# Side-chain swaps in a minibinder against uroporphyrin-III C-methyltransferase

The target was uroporphyrin-III C-methyltransferase from the Terrabacteria group.

Target sequence: MTTIKLARIYTQVGDQGGYRILVDRLWPRGISKANAHLDWWCKEVAPSPDLRKWFNHTAEKYPGFVARYQAELAANPAYQELKARVQAQLSVQDVILLFGAKDERHNQAVVLKACLVRDLGLPTSTTAG

Starting binder sequence: PSIDEIIQMKIYALHGLVYYLKDLKDQAKADGDEEAFARLSDMYFDSLEMYIAEVDRYDARQQ

Co-folded model of the target and the binder:
Amino acid sequence: MTTIKLARIYTQVGDQGGYRILVDRLWPRGISKANAHLDWWCKEVAPSPDLRKWFNHTAEKYPGFVARYQAELAANPAYQELKARVQAQLSVQDVILLFGAKDERHNQAVVLKACLVRDLGLPTSTTAG
Amino acid sequence: PSIDEIIQMKIYALHGLVYYLKDLKDQAKADGDEEAFARLSDMYFDSLEMYIAEVDRYDARQQ
Repeated sequence: MTTIKLARIYTQVGDQGGYRILVDRLWPRGISKANAHLDWWCKEVAPSPDLRKWFNHTAEKYPGFVARYQAELAANPAYQELKARVQAQLSVQDVILLFGAKDERHNQAVVLKACLVRDLGLPTSTTAG
Repeated sequence: PSIDEIIQMKIYALHGLVYYLKDLKDQAKADGDEEAFARLSDMYFDSLEMYIAEVDRYDARQQ
């Protein structure tokens, strides 16, 4: 059974299997495109520059970030493209949403996974362990 | 150099600047220097906006 996984690009080196999507606007430091093993750099789905500046990786702002980012995604054609491709890939393999942020709990990839699970009607595995 | 080559050179330069300013911003926060953190954050986000604009400009020209 395939699933959507989150992974920090710096801690998952090499080809770990699955369909690998980078969801950052900024290319990760020190990683060549050859070494990233990306299937897709979906930078257009990343939070807007204004939202990113307002959030500035401030954990206390995360609930507001979630709400504003969900609103951006609802109006973003890149999210519709992401959703369609993720749905297609889940028929044959896991999908890995890759991000660079050190805070693995308060980032945009967490929001993206939650939106995709909701919008694609996927089984919820809410206990991360 | 072609226009595309100039844009690529600018992207490479901005990429380095963005990460340099991010490192300085993160260090200022770790040091508790709120004034430096605020100033470096502004510089970081300005450089990031410039980087994004140049990447978008390059991608649009490849259509």

All structures and outcomes were computed rather than measured, with the effect of each swap inferred from how a structure prediction rated the interface.

## Helix 2 and the target loop from L26 to R29

The first mutant carried E54Q, in helix 2 of the binder, where E54 had no stable contact with the target. The swap was predicted to improve binding. Q54 did not engage the target either, but binder Y51, about a turn away, gained a hydrogen bond to the backbone of target W27. Removing the charge may have let the helix settle differently, although the contacts at position 54 offered no explanation. This mutant became the template, the best design so far, on which further swaps were made.

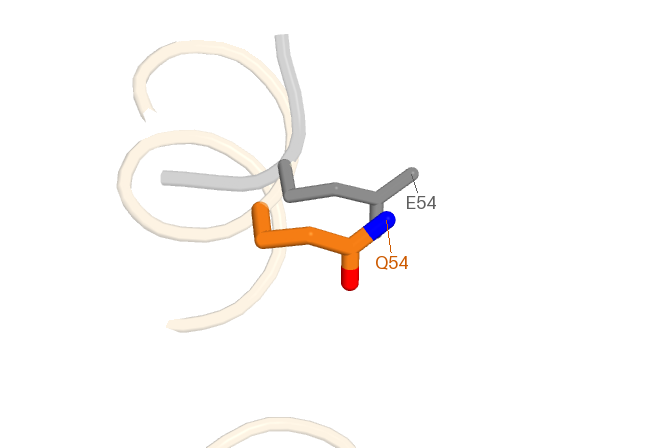
Binder swap E54Q, with the old side chain in gray and the new one in orange; target residues, blue in the close-ups, are here too distant to be drawn. The close-ups each come from a single predicted structure, whose polar contacts are dashed; the discussion ignores those that don't recur across predictions.

V18W+D23S+K29Q changed helix 1, where V18 had rested against target L26, D23 had formed a salt bridge with target R29, and K29 had grazed target T58. The calculation strongly disfavored the combination and could not place it reliably on the target. Tryptophan may have been too large for the space beside L26, and serine could not supply the charge that paired with R29, but the effects were not separated.

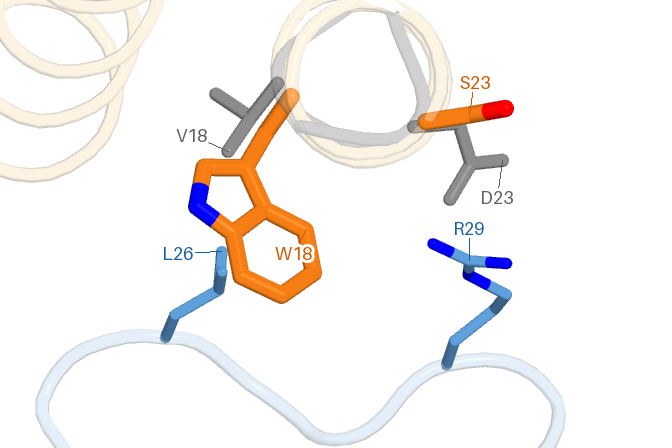
V18W and D23S, laid onto the template's pose, with target L26 and R29.

In helix 2, V55Y replaced a valine that lay against target W41 and K43. This mutant was expected to be a much weaker binder. No dependable complex emerged, which suggested that a large aromatic ring was hard to accommodate there with the rest of the template as it then stood.

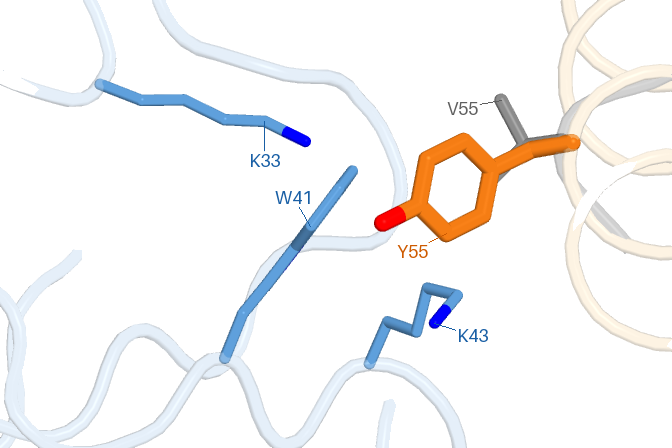
V55Y, superimposed on the template's pose, with target K33, W41 and K43.

## The margins of the interface

S47V altered a helix 2 serine that made no consistent contact with the target. The swap was predicted to be severely damaging, and the binder's position became uncertain. No lost contact accounted for this. Valine branches close to the backbone and is not an ideal helix residue, so it may have disturbed the binder's own packing.

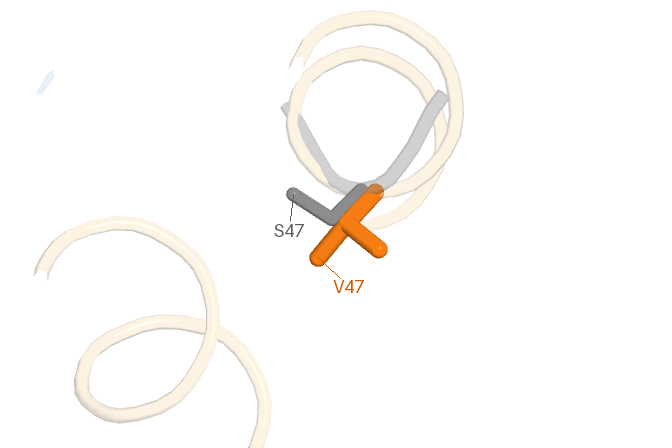
S47V, laid onto the template's pose, with no target residue near enough to be drawn.

The helix 1 swap K29W replaced a lysine that only brushed target T58. It was predicted to impair binding greatly, leaving no well-defined binding mode. So light a contact hardly explained the result, though a rigid, bulky ring may have suited the edge of this target loop less than a flexible, charged chain.

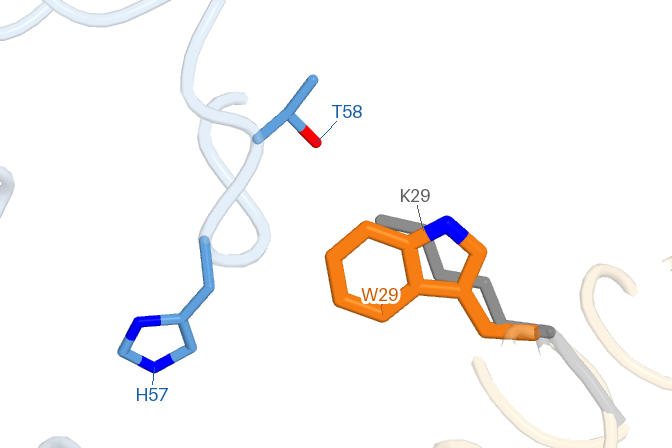
K29W, overlaid on the template's pose, with target H57 and T58.

## The target loop and the charged surface beside it

Y19H+V55Y changed both helices. Binder Y19 had lain against target L26 and R29 and hydrogen-bonded to the backbone of W27 and R29, while binder V55 had touched target W41 and K43. The pair was heavily disfavored by the calculation, which found no convincing pose. Histidine at position 19 therefore did not suffice to make tyrosine at position 55 acceptable.

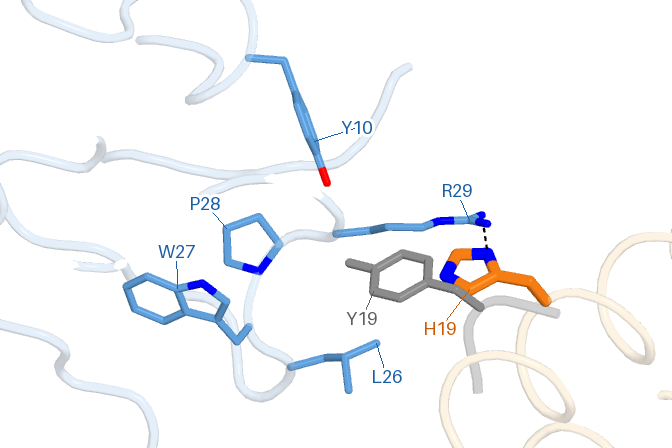
Y19H with target Y10, L26, W27, P28 and R29.

Y19V+D42N+E49Q replaced the same loop-binding tyrosine and neutralized two acids in helix 2. Of these, D42 had formed a salt bridge with target K53, and E49 had leaned on target P49. A far weaker binder was expected, and its placement was unresolved. Valine could not reproduce the side-chain hydrogen bonding of tyrosine, and the amides removed negative charge opposite a basic surface. Either loss could have contributed.

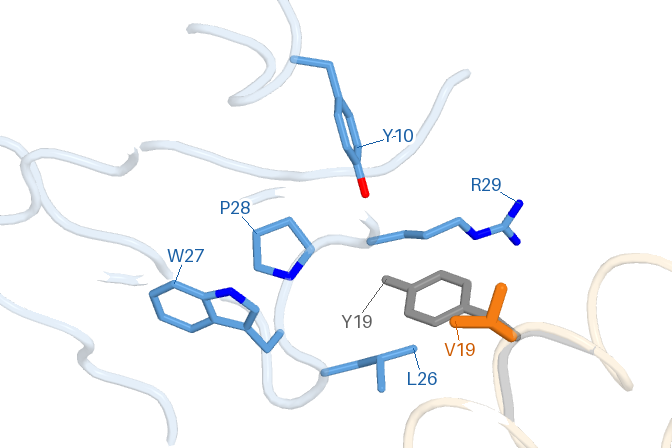
Y19V, laid onto the template's pose, with target Y10, L26, W27, P28 and R29.

In D23R+I52N, the binder exchanged the aspartate paired with target R29 and the helix 2 isoleucine that rested on target R25. These swaps were predicted to be highly damaging, and no reliable contacts could be assigned. R23 would have faced another arginine, probably turning attraction into repulsion. N52 offered less nonpolar surface than isoleucine and no charge in compensation.

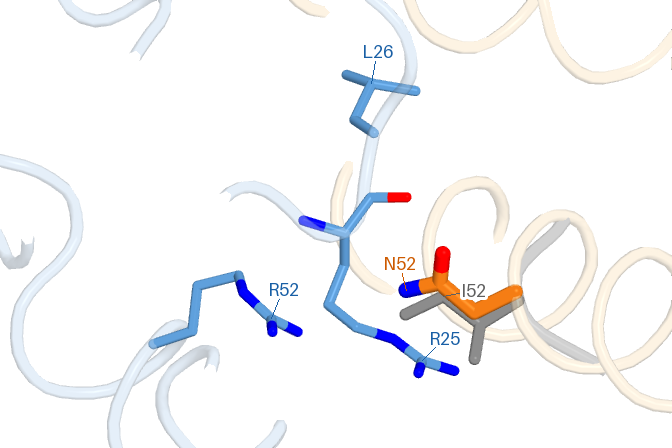
I52N, superimposed on the template's pose, with target R25, L26 and R52.

E49R reversed the charge of the helix 2 glutamate that touched target P49. The calculation disfavored it sharply and settled on no clear complex. With target R52 and K53 on the same stretch of helix as P49, repulsion of the new arginine was a plausible cause. The template still carried only E54Q.

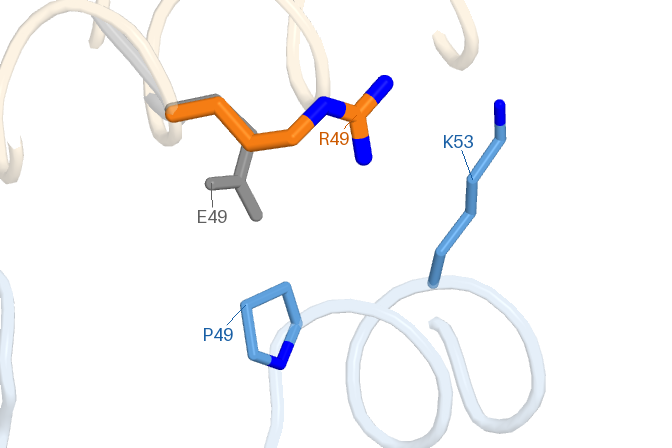
E49R, overlaid on the template's pose, with target P49 and K53.

Y19H+I52E+V55Y replaced the binder tyrosine on the target loop, the isoleucine against target R25, and the valine against target W41 and K43. Together the swaps were predicted to be advantageous, and the mutant became the template. H19 lay against target L26, P28 and R29 and kept a hydrogen bond to the W27 backbone. E52 still rested on target R25 and added a salt bridge to target R52, while Y55 met target W41 and hydrogen-bonded to K33. Elsewhere, binder H15 gained packing against target W27, and binder E49 left target P49.

Because Y19H+V55Y had been heavily disfavored on the same template, I52E made the difference in this background. Glutamate probably suited the site because its methylene groups preserved packing while its carboxylate reached an arginine. I52E was not examined alone, so whether the other two swaps helped in its presence remained unknown.

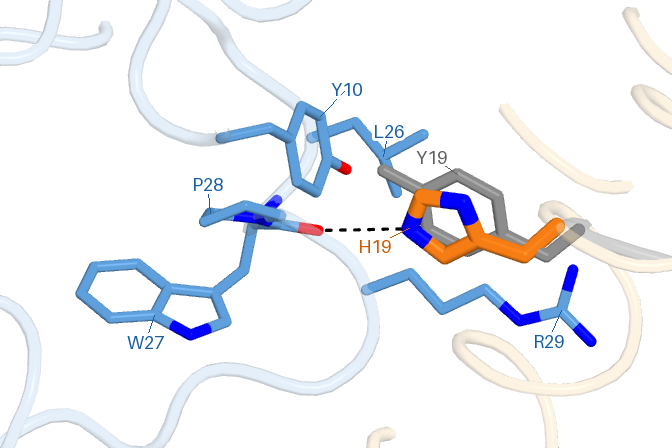
Y19H in the triple mutant, with target Y10, L26, W27, P28 and R29.

## Contacts around target R25, R52 and N56

S41P+E52G replaced two helix 2 residues, the serine hydrogen-bonded to target N56 and the glutamate that engaged target R25 and R52. Binding was predicted to be severely impaired, with no trustworthy pose. Neither new residue could make the former polar contacts, and both proline and glycine tend to destabilize helices, so the fold may have suffered along with the interface.

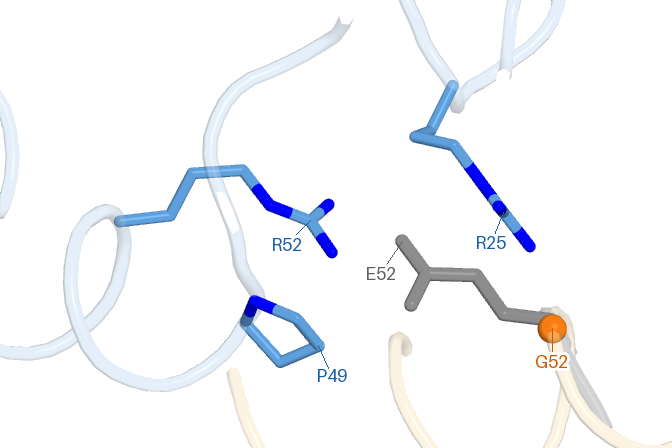
E52G, laid onto the template's pose, with target R25, P49 and R52.

K29P+E52D shortened that glutamate and placed proline in helix 1, where K29 had lightly touched target H57 and T58. The mutant was expected to bind much more weakly. D52 nevertheless stayed against target R25 and formed salt bridges with both R25 and R52, whereas P29 had no lasting target contact. Since the charge pairing survived, distortion of helix 1 by proline was a reasonable suspect, although a cost from the shorter acid could not be excluded.

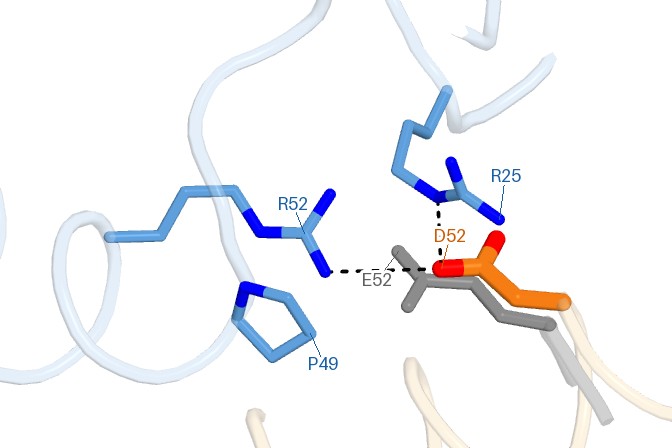
E52D with target R25, P49 and R52.

F37Y+D56E made two conservative changes in helix 2, where F37 had skimmed target N56 and D56 had formed a salt bridge with target R25. The calculation disfavored this mutant. Y37 gained a hydrogen bond to target N56, but binder S41 lost its own to that residue, and E56 no longer held the target. Binder L48 gained contact with target R52. The hydroxyl seemed merely to exchange one N56 partner for another, while the longer acid may have been poorly placed to pair with R25.

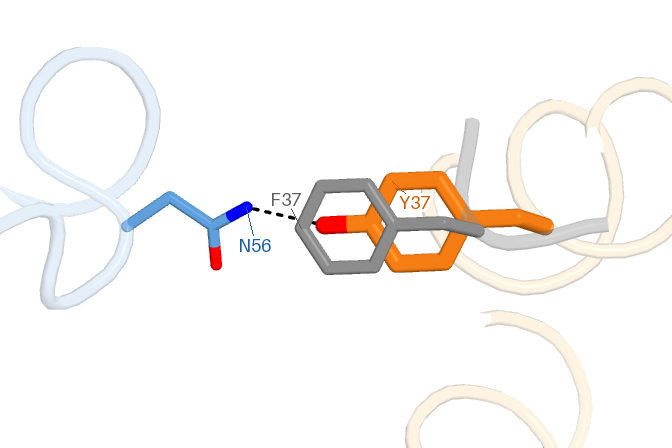
F37Y with target N56.

Y20F+E52V altered a helix 1 tyrosine with no persistent target contact, together with the glutamate beside target R25 and R52. The result was predicted to be very damaging, and the binder could not be docked with confidence. Loss of the salt bridge to R52 was the likelier cause, consistent with the earlier effect of I52E, but Y20F was not assessed separately.

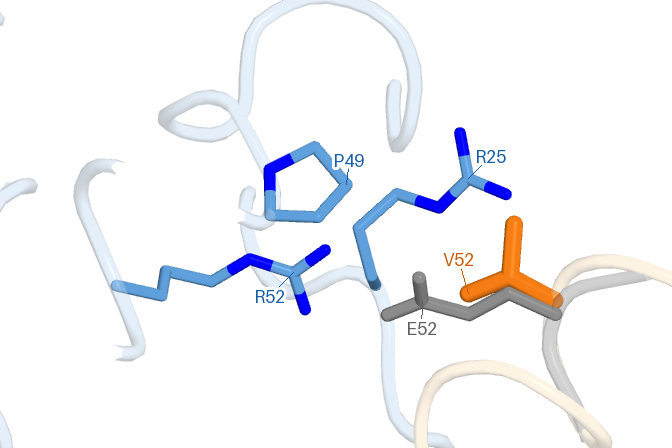
E52V, superimposed on the template's pose, with target R25, P49 and R52.

D26E+F45L lengthened a helix 1 aspartate in marginal contact with target K102 and replaced the helix 2 phenylalanine that spanned target R52, K53 and N56. A weaker binder was expected from these swaps. L45 reached only K53, E26 had no steady partner, and binder K25 lost its hydrogen bond to target N56. Binder L48 and E49 gained contacts with target R52 and P49, respectively, but E49 also came near the like charge of target D50. Leucine probably covered the long target side chains less well than a flat ring, though D26E may have shared the cost.

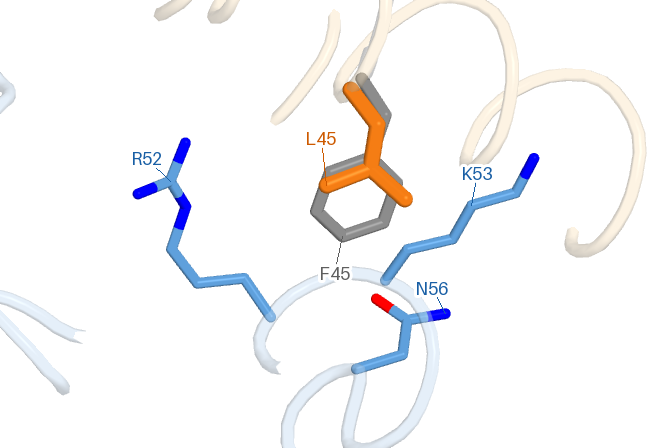
F45L with target R52, K53 and N56.

## Packing around target L26

V18T+K22M changed positions a turn apart in helix 1. V18 had sat against target L26, and K22 had made no regular contact with the target. This mutant was favored by the calculation and became the template. T18 kept the L26 contact, as might be expected of a side chain shaped like valine, and M22 just reached the same leucine. Methionine may have given L26 a less polar surrounding, but the contacts changed too little to explain the gain, and neither swap could be credited alone.

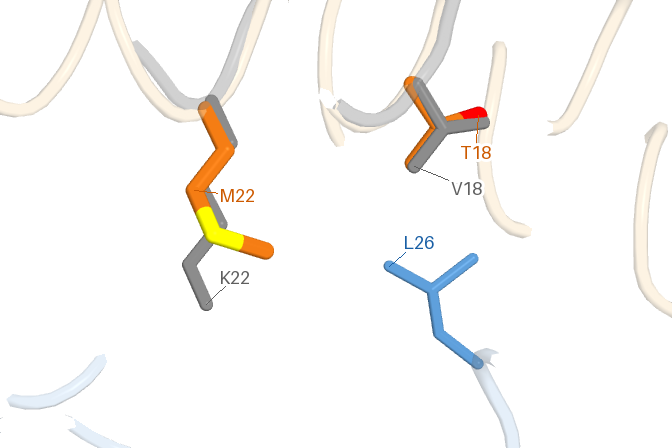
V18T and K22M with target L26.

M22Y+S41D+E52M replaced the binder methionine at the edge of target L26, the serine bonded to target N56, and the glutamate that met target R25 and R52. The combination was predicted to impair binding drastically and gave no credible arrangement of the two chains. Methionine at position 52 could have offered packing but no salt bridge, like the glycine and valine tried there before. Added bulk at position 22 or the new charge at position 41 may also have mattered.

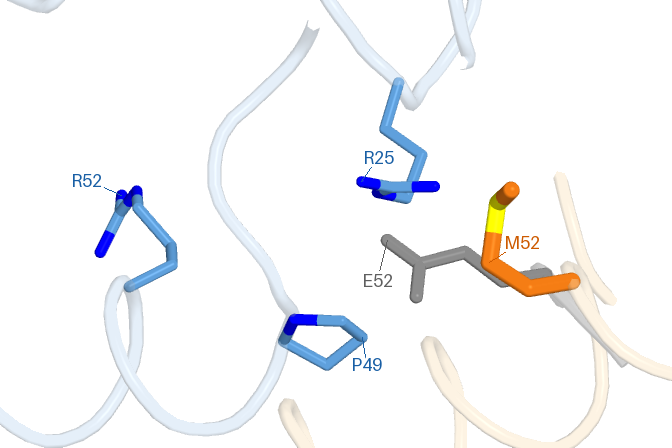
E52M, overlaid on the template's pose, with target R25, P49 and R52.

## The interface as a whole

The best design carried V18T+Y19H+K22M+I52E+E54Q+V55Y. It was expected to be a far stronger binder than the starting sequence, and its interface was predicted with confidence.

Final binder sequence: PSIDEIIQMKIYALHGLTHYLMDLKDQAKADGDEEAFARLSDMYFDSLEMYEAQYDRYDARQQ

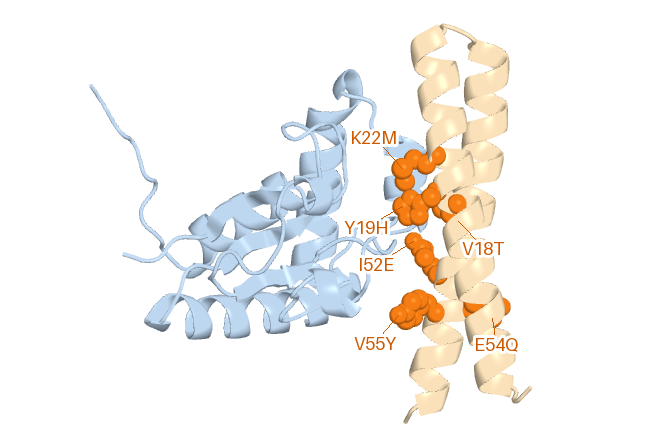
The final complex, with the target in pale blue, the binder in pale orange, and side chains that differ from the start as orange spheres.

The predictions favored a binder that packed around target L26 and hydrogen-bonded to the neighboring loop backbone. Binder T18, H19, L48 and Y51 surrounded the leucine, with a compact side chain at position 18, while the polar rings at positions 15, 19 and 51 suited the backbone of target W27. The aromatic binder residue F45 covered target R52, K53 and N56, and binder K25 and S41 hydrogen-bonded to N56. Binder Y55 engaged target K33, W41 and K43, but was favored only alongside H19 and E52.

Around this center, the predictions favored acids facing the target's basic residues: binder D23 with R29, D26 with K102, E52 with R52, D56 with R25, and D59 with K43. The evidence was clearest for glutamate at position 52. Single swaps argued against arginine at binder position 49, tryptophan at 29 and valine at 47. Combined swaps argued, less directly, against proline or glycine within the helices, removing or lengthening the paired acids, a bulky ring at position 18, and a smaller side chain at position 45.